# Mutating a minibinder against a YkgJ family cysteine cluster protein

The target is a YkgJ family cysteine cluster protein from an Alphaproteobacteria bacterium.

Target sequence: MTEAPTRPIRTVPGRTCGSCSLCCKLMNVPELDKPMGQWCRHCKPGTGCTIHATRPQVCRDFFCGYLQSSTLSQDWLPAKAHFIVTGDPSGIVLYVDPANPDAWKASPFYERIKMWAVEGVPRNRLVTVRVGRRTIAVMPDNDFDLGEMDPGDTIEWEARRGPIGRVYSARKVKAKAAKA

Starting binder sequence: NKYYYILVFLKVEGNYKLLWAEMDEDDEEVEVKMKEVEEASLDDLIKFVRKNFGEDAEEIVEKARKIFLR

Computed backbone of the complex, before any changes:
């Protein structure tokens, strides 16, 4: 697309939020000083955003993975699953409702999340889970709880040869303290 | 031609599952496959592995036993 840097977001026909408003809890909205994991002051849970027509651009541009997927079942609606799937070129991020910290490990979610991890390693695309302030790197053969991530921190992963296949690990890399 | 496996051994809600992809380092396309059996049927997963993984089967079986029977 050669038009301006507008990034059109496609929703799948027939998919809507319905009564889901979980993004109003889980997403960070700096313009409103709304931290992730806390309900937005402008949201009535279950009803939705009371400033919808004038909401910040970051909210206008947000479409969860459920709305954009033709392959995820309706079980993946965030209000039902208790987490939001998001994606970008660097990988997949699941934002889990801290009230339901293990929701992503239930069937059929965990199997699909691990499949995404397997698909991602050859493409250097990570699958991560955010539970409140904690970040978990989901690798094919193990999940790595990296604790709280500070701004500028990154995740590095590696593959090592095992007897029959690869063994994966991930670690947090702290932001550098001084500029060179 | 296969260069290696990516293997995932899961136990979710009482079921044993093996996810795997066969990797060729020159191949960017990945198909992930899955075999699932009930908890009481771990031997069926082992039989599946022996049937489907050729010369690699016994090493995969040994890894599965170490993970699931610890």
């Amino acid at each position: 697309m050669t038009e301006a840097p507008t990034r059109p977001i496609r929703t799948v026909p027939g998919r809507t939020c319905g009564s889901c408003s979980l993004c109003c809890k889980l997403m960070n909205v700096p313009e409103l000083d709304k931290p992730m994991g806390q309900w937005c002051r402008h949201c009535k849970p279950g009803t939705g955003c009371t400033i919808h027509a004038t909401r910040p651009q970051v909210c206008r541009d947000f479409f969860c993975g459920y709305l954009q997927s033709s392959t995820l079942s309706q079980d993946w609606l965030p209000a039902k699953a208790h987490f939001i799937v998001t994606g970008d070129p660097s990988g997949i991020v699941l934002y889990v409702d801290p009230a339901n910290p293990d929701a992503w490990k239930a069937s059929p979610f965990y199997e699909r999340i691990k499949m995404w991890a397997v698909e991602g390693v050859p493409r250097n695309r990570l699958v991560t889970v955010r539970v409140g302030r904690r970040t978990i790197a989901v690798m094919p053969d193990n999940d790595f709880d990296l604790g709280e991530m500070d701004p500028g921190d990154t995740i590095e992963w590696e593959a090592r040869r095992g007897p029959i296949g690869r063994v994966y690990s991930a670690r947090k890399v702290k932001a550098k303290a001084a500029k060179a | 031609n296969k260069y290696y496996y990516i293997l995932v051994f899961l136990k979710v809600e009482g079921n044993y599952k093996l996810l795997w992809a066969e990797m060729d380092e020159d191949d960017e396309e990945v198909e992930v496959k899955m075999k699932e059996v009930e908890e009481a049927s771990l031997d069926d997963l082992i039989k599946f592995v022996r049937k489907n993984f050729g010369e690699d089967a016994e090493e995969i079986v040994e890894k599965a036993r170490k993970i699931f029977l610890r």

All structures and binding changes described here come from a computational model that evaluates predicted interfaces, and none is measured.

## The loops and the second helix

Design 1 carries the binder mutations V30->L and D56->Y. V30 sits in a loop against target P122, while D56, in the second helix, has no stable contact with the target. Predicted affinity decreases sharply, and the starting binder remains the parent sequence. The model cannot place this variant reliably, so there are no new contacts to inspect. One possibility is that the longer leucine fits poorly beside the rigid proline.

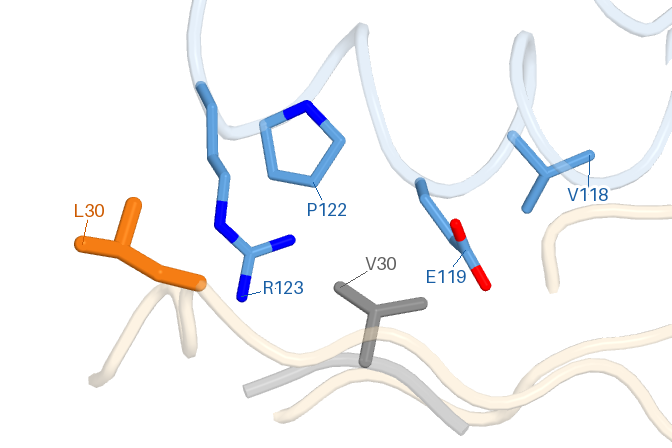
V30->L laid onto the parent's pose near target V118, E119, P122 and R123, with the old side chain gray, the new one orange and target residues blue. Here and below, any dashes link polar atoms that lie close in one sampled model; the text counts only contacts that most of the models share.

Design 2 pairs D56->Y with S41->K, in a loop. Neither original residue touches the target consistently. The pair is expected to help, and both mutations enter the parent sequence. K41 makes no lasting contact and Y56 only grazes target I164, so the contacts explain little of the gain. Since tyrosine is tolerated here, V30->L becomes the likelier cause of the loss in design 1.

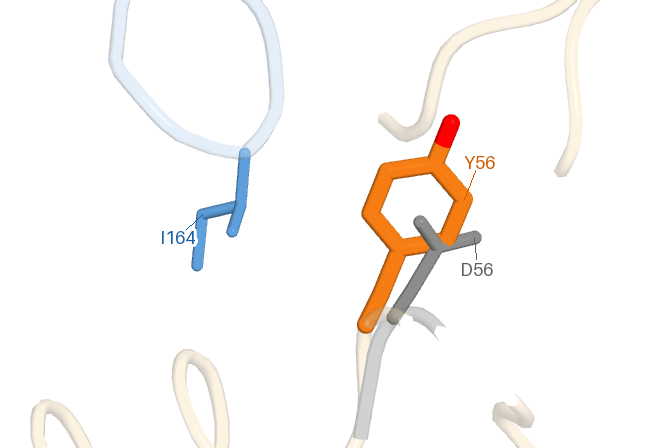
D56->Y on the binder, with target I164.

## The strands and their flanking contacts

Design 3 combines L10->E and E59->F. L10, on the first strand, lies against target Y110, E111 and K114, and E59, in the second helix, meets target I164. The predicted effect is strongly negative, and neither mutation is kept. No dependable binding arrangement emerges. Glutamate at position 10 would replace a hydrophobic contact with a negative charge beside target E111, although the bulky F59 may also contribute.

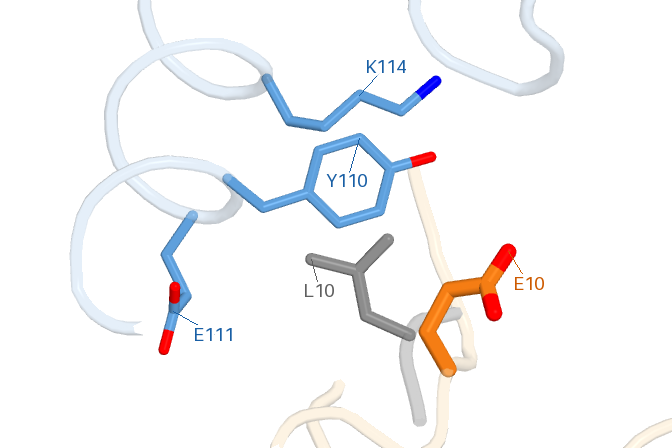
L10->E superimposed on the parent's pose, with target Y110, E111 and K114.

Design 4 introduces V12->I and M23->V. V12, on the first strand, touches target S107, and M23, on the second, rests on target P122. This is a better predicted binder, and it becomes the parent sequence, retaining K41 and Y56. I12 reaches target Y110 as well as S107, V23 only brushes P122, and binder I6 gains a contact with target V121. Isoleucine keeps the branching that suits a strand while extending toward the aromatic ring. That is a plausible source of the gain, but its effect cannot be separated from that of V23.

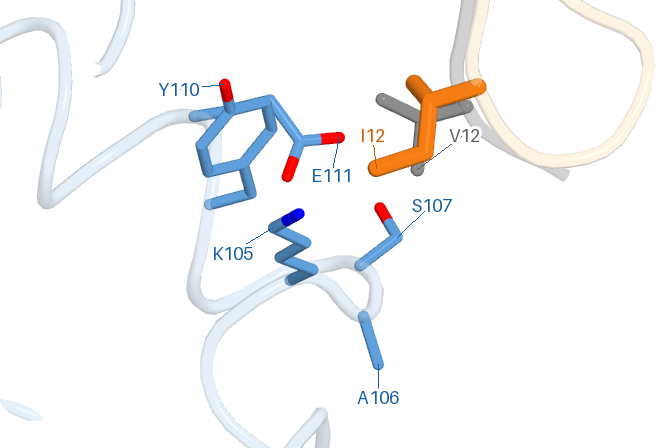
V12->I among target K105, A106, S107, Y110 and E111.

Design 5 makes Y4->F and E29->I. Y4, on the first strand, leans on target R166, while the loop residue E29 has no regular partner. The mutations are expected to hurt considerably and are dropped. F4 loses R166, and I29 settles against target E119 and P122 as binder V30 loses P122. Binder Y5 gains a backbone hydrogen bond to R166 and binder D27 a salt bridge, but binder M34 leaves target M115. The new hydrophobic loop residue may be shifting the interface at the expense of existing contacts.

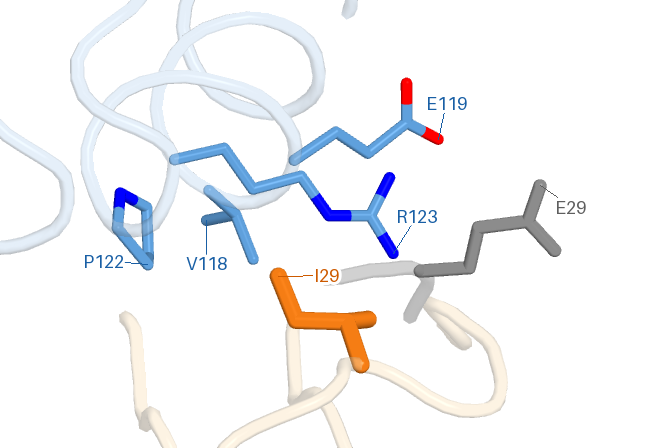
E29->I, with the parent laid onto the new pose, near target V118, E119, P122 and R123.

Design 6 tests V32->L with E59->L. The loop residue V32 contacts target M115, V118 and E119, and E59 contacts target I164. Predicted affinity decreases, so the parent sequence stands. L32 keeps the same partners, and L59 touches target P163 as well as I164, while binder K63 loses I164. The larger L32 may add bulk where valine already fits, or the altered helix contacts may be responsible.

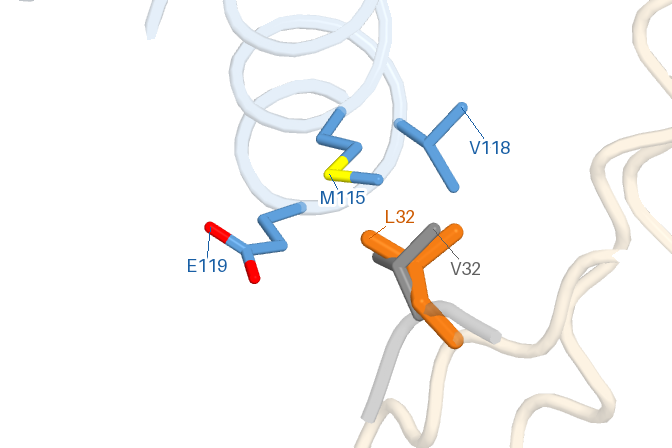
V32->L beside target M115, V118 and E119.

## Around target I164 and R166

Design 7 contains L7->I and E13->T. L7, on the first strand, touches target I164. E13, in the following loop, lies against target S107 and hydrogen bonds to its backbone. The result is a much poorer predicted binder and is set aside. I7 still reaches I164, but T13 has no persistent contact. The shorter threonine probably cannot span the gap to S107, though a cost from I7 is not excluded.

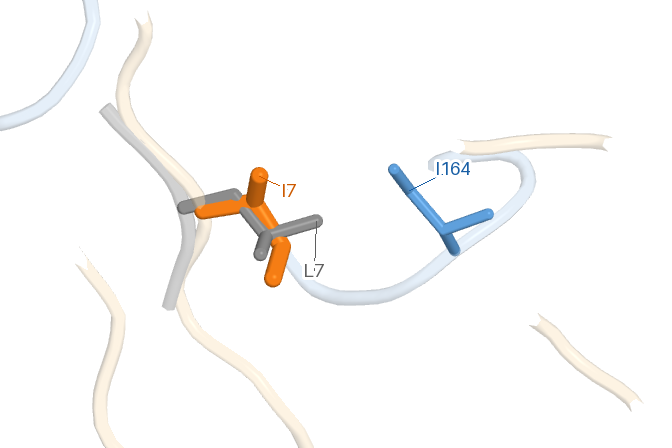
L7->I next to target I164.

Design 8 combines E25->A with E59->L. In the parent sequence, the loop residue E25 forms a salt bridge with target R166, and E59 rests on target I164. Predicted affinity falls steeply, and both glutamates stay. A25 has no stable partner, L59 only skims I164, and binder L10 and I12 lose target K114 and S107, respectively. Design 6 also contains L59 and suffers less, which suggests that the lost charge pair matters.

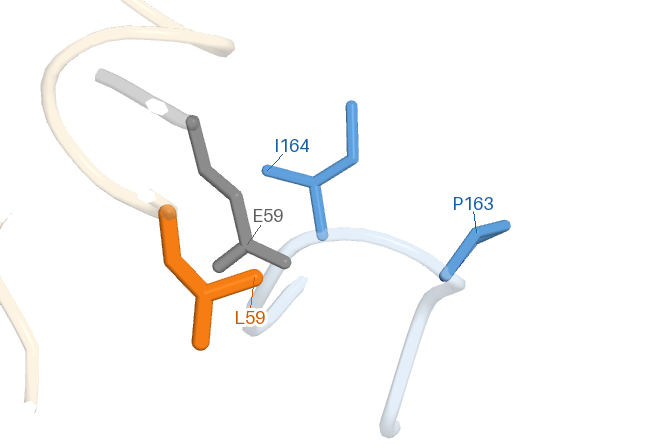
E59->L with target P163 and I164.

Design 9 pairs Y4->F with M34->E. Y4 contacts target R166, and M34, on the third strand, contacts target M115. A large negative effect is predicted, leaving the parent sequence unchanged. This time F4 holds on to R166, but E34 loses M115, and binder L10 and I12 again lose target K114 and S107. A carboxylate is probably a poor neighbor for the target's methionine. Both designs containing F4 fare badly, however, so the missing tyrosine hydroxyl may also count.

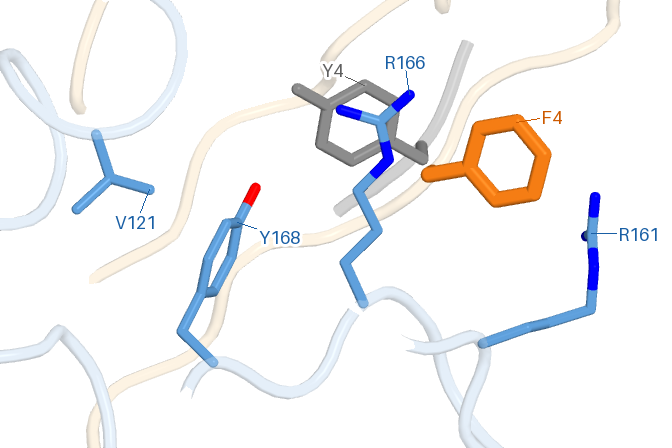
Y4->F near target V121, R161, R166 and Y168.

## The face of the binder's sheet

Design 10 introduces L19->Y and E59->D. L19, on the second strand, sits against target K114 and M115, and E59 against target I164. This combination is expected to hurt substantially and is not carried forward. Y19 keeps M115 but trades K114 for target E111, while D59 still touches I164. Binder I12 loses target Y110, and binder E13 loses its hydrogen bond to target S107. The larger ring may push this end of the sheet out of position, though the shorter D59 could share the blame.

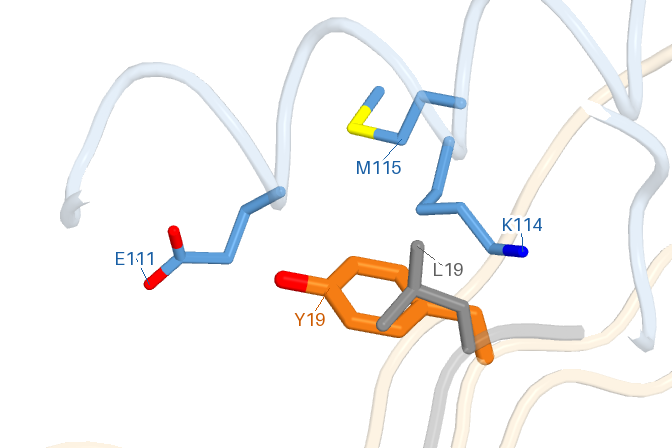
L19->Y alongside target E111, K114 and M115.

Design 11 makes Y5->F and L10->K on the first strand. Y5 has only glancing contact with target I164, G165 and R166, whereas L10 nestles among target Y110, E111 and K114. Predicted affinity drops greatly, and the parent sequence is retained. The model finds no convincing complex. Lysine might be expected to pair with E111, but it would also lie near K114. Together with design 3, this suggests that position 10 needs a nonpolar side chain, although neither charge is tested alone.

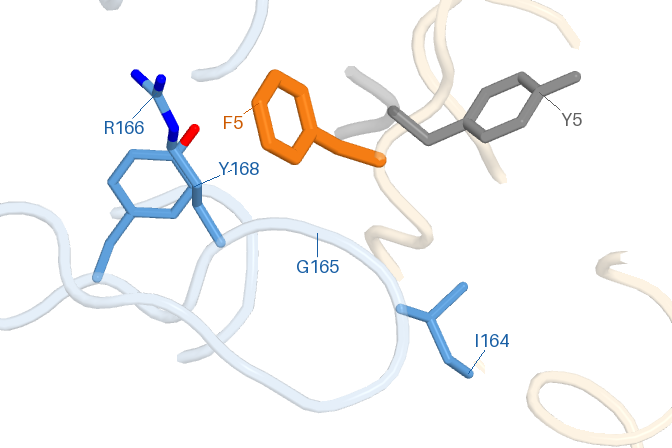
Y5->F overlaid on the parent's pose, with target I164, G165, R166 and Y168.

Design 12 carries V8->A and E28->N. V8, on the first strand, contacts target K114 and P140, and the loop residue E28 lightly brushes target P122 and R123. The variant is a far poorer predicted binder and is discarded. Its placement on the target is too uncertain to assign contacts. Alanine would plausibly leave a gap in the hydrophobic row formed by binder I6, V8 and L10, and removing a negative charge near R123 could add to the cost.

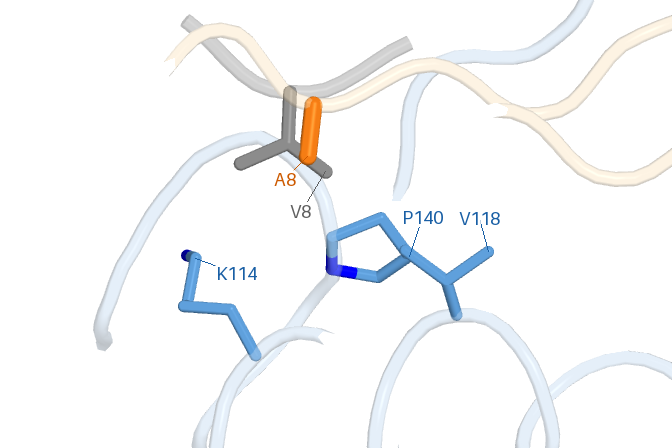
V8->A with target K114, V118 and P140.

## Around target S107 and Y110

Design 13 changes neighboring residues, I12->M and E13->L. I12 touches target S107 and Y110, and E13 hydrogen bonds to the S107 backbone. The predicted effect is large and negative, so neither mutation is adopted. M12 keeps both partners and adds target E111, but L13 no longer engages the target. Leucine's side chain cannot form hydrogen bonds, and as in design 7, losing the E13 interaction is a likely cost.

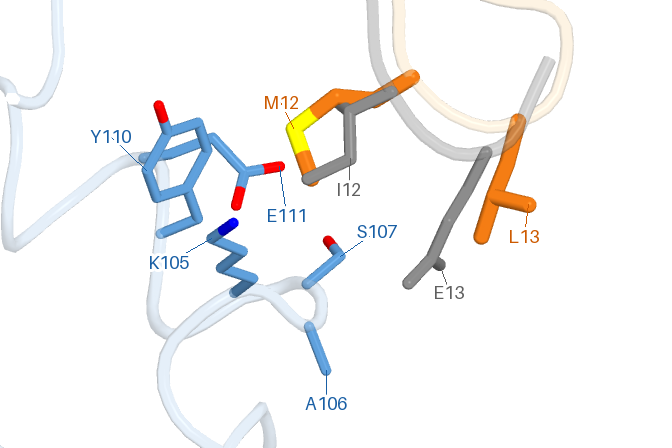
I12->M and E13->L near target K105, A106, S107, Y110 and E111.

Design 14 places aromatics at the same positions with I12->Y and E13->W, replacing the isoleucine that touches target S107 and Y110 and the glutamate bonded to S107. Predicted affinity decreases markedly, and the parent sequence stays. Y12 retains both contacts and hydrogen bonds to the backbone of target A106 and S107, while W13 lies against A106 and S107. These contacts do not explain the loss. The rings may be too bulky here, or glutamate may supply something that none of its replacements does.

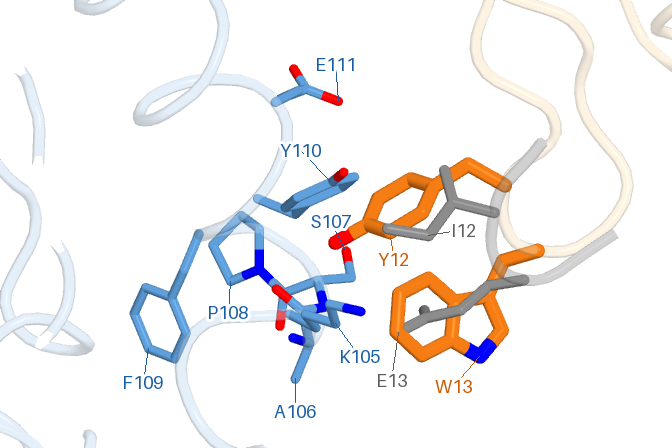
I12->Y and E13->W beside the target stretch from K105 to E111.

Design 15 combines L10->M and E59->N. L10 contacts target Y110, E111 and K114, and E59 contacts target I164. The mutations are expected to hurt and are not kept. Both new residues retain the same partners, so the contacts offer no clear cause. The loss is smaller than in the designs with a charge at position 10, consistent with a preference for a hydrophobic residue there.

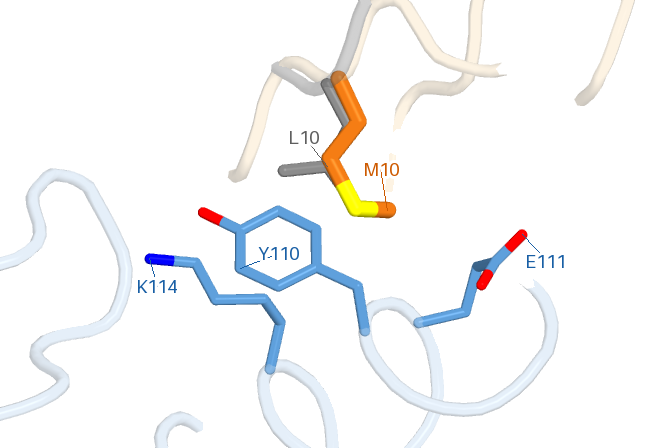
L10->M with target Y110, E111 and K114.

## The whole interface

The best design overall is design 4, which carries V12->I, M23->V, S41->K and D56->Y. It is a far better predicted binder than the starting sequence, and its interface is modelled with confidence.

Final binder sequence: NKYYYILVFLKIEGNYKLLWAEVDEDDEEVEVKMKEVEEAKLDDLIKFVRKNFGEYAEEIVEKARKIFLR

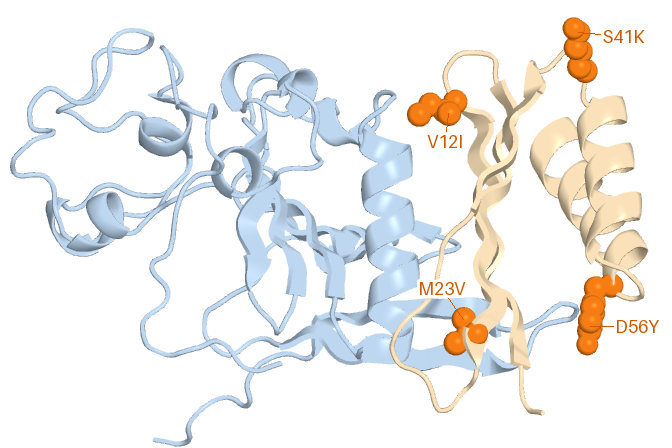
The final complex, with the target pale blue, the binder pale orange and side chains that differ from the start shown as orange spheres.

The predictions favor a binder that lays aliphatic side chains against the target's helical surface from Y110 to P122. Binder I6, V8, L10 and I12 form the main row, with I6 and V8 also reaching target P140. Binder L19, V30, V32 and M34 extend this patch. Polar contacts flank it: binder E13 bonds to the target S107 backbone, K17 pairs with target E111, and E25 pairs with target R166, which binder Y4 also touches. Binder L7, E59, I60 and K63 gather around target I164.

Because the mutations come in pairs, preferences at single positions remain inferences. The predictions favor keeping tyrosine at binder position 4 and glutamate at 13, 25 and 59. They disfavor a charge at 10 or 34, a smaller residue at 8, and larger ones at 19, 30 or 32. Extra contacts alone do not ensure higher predicted affinity, and the model appears to prefer a closely fitting hydrophobic face with its polar edges intact.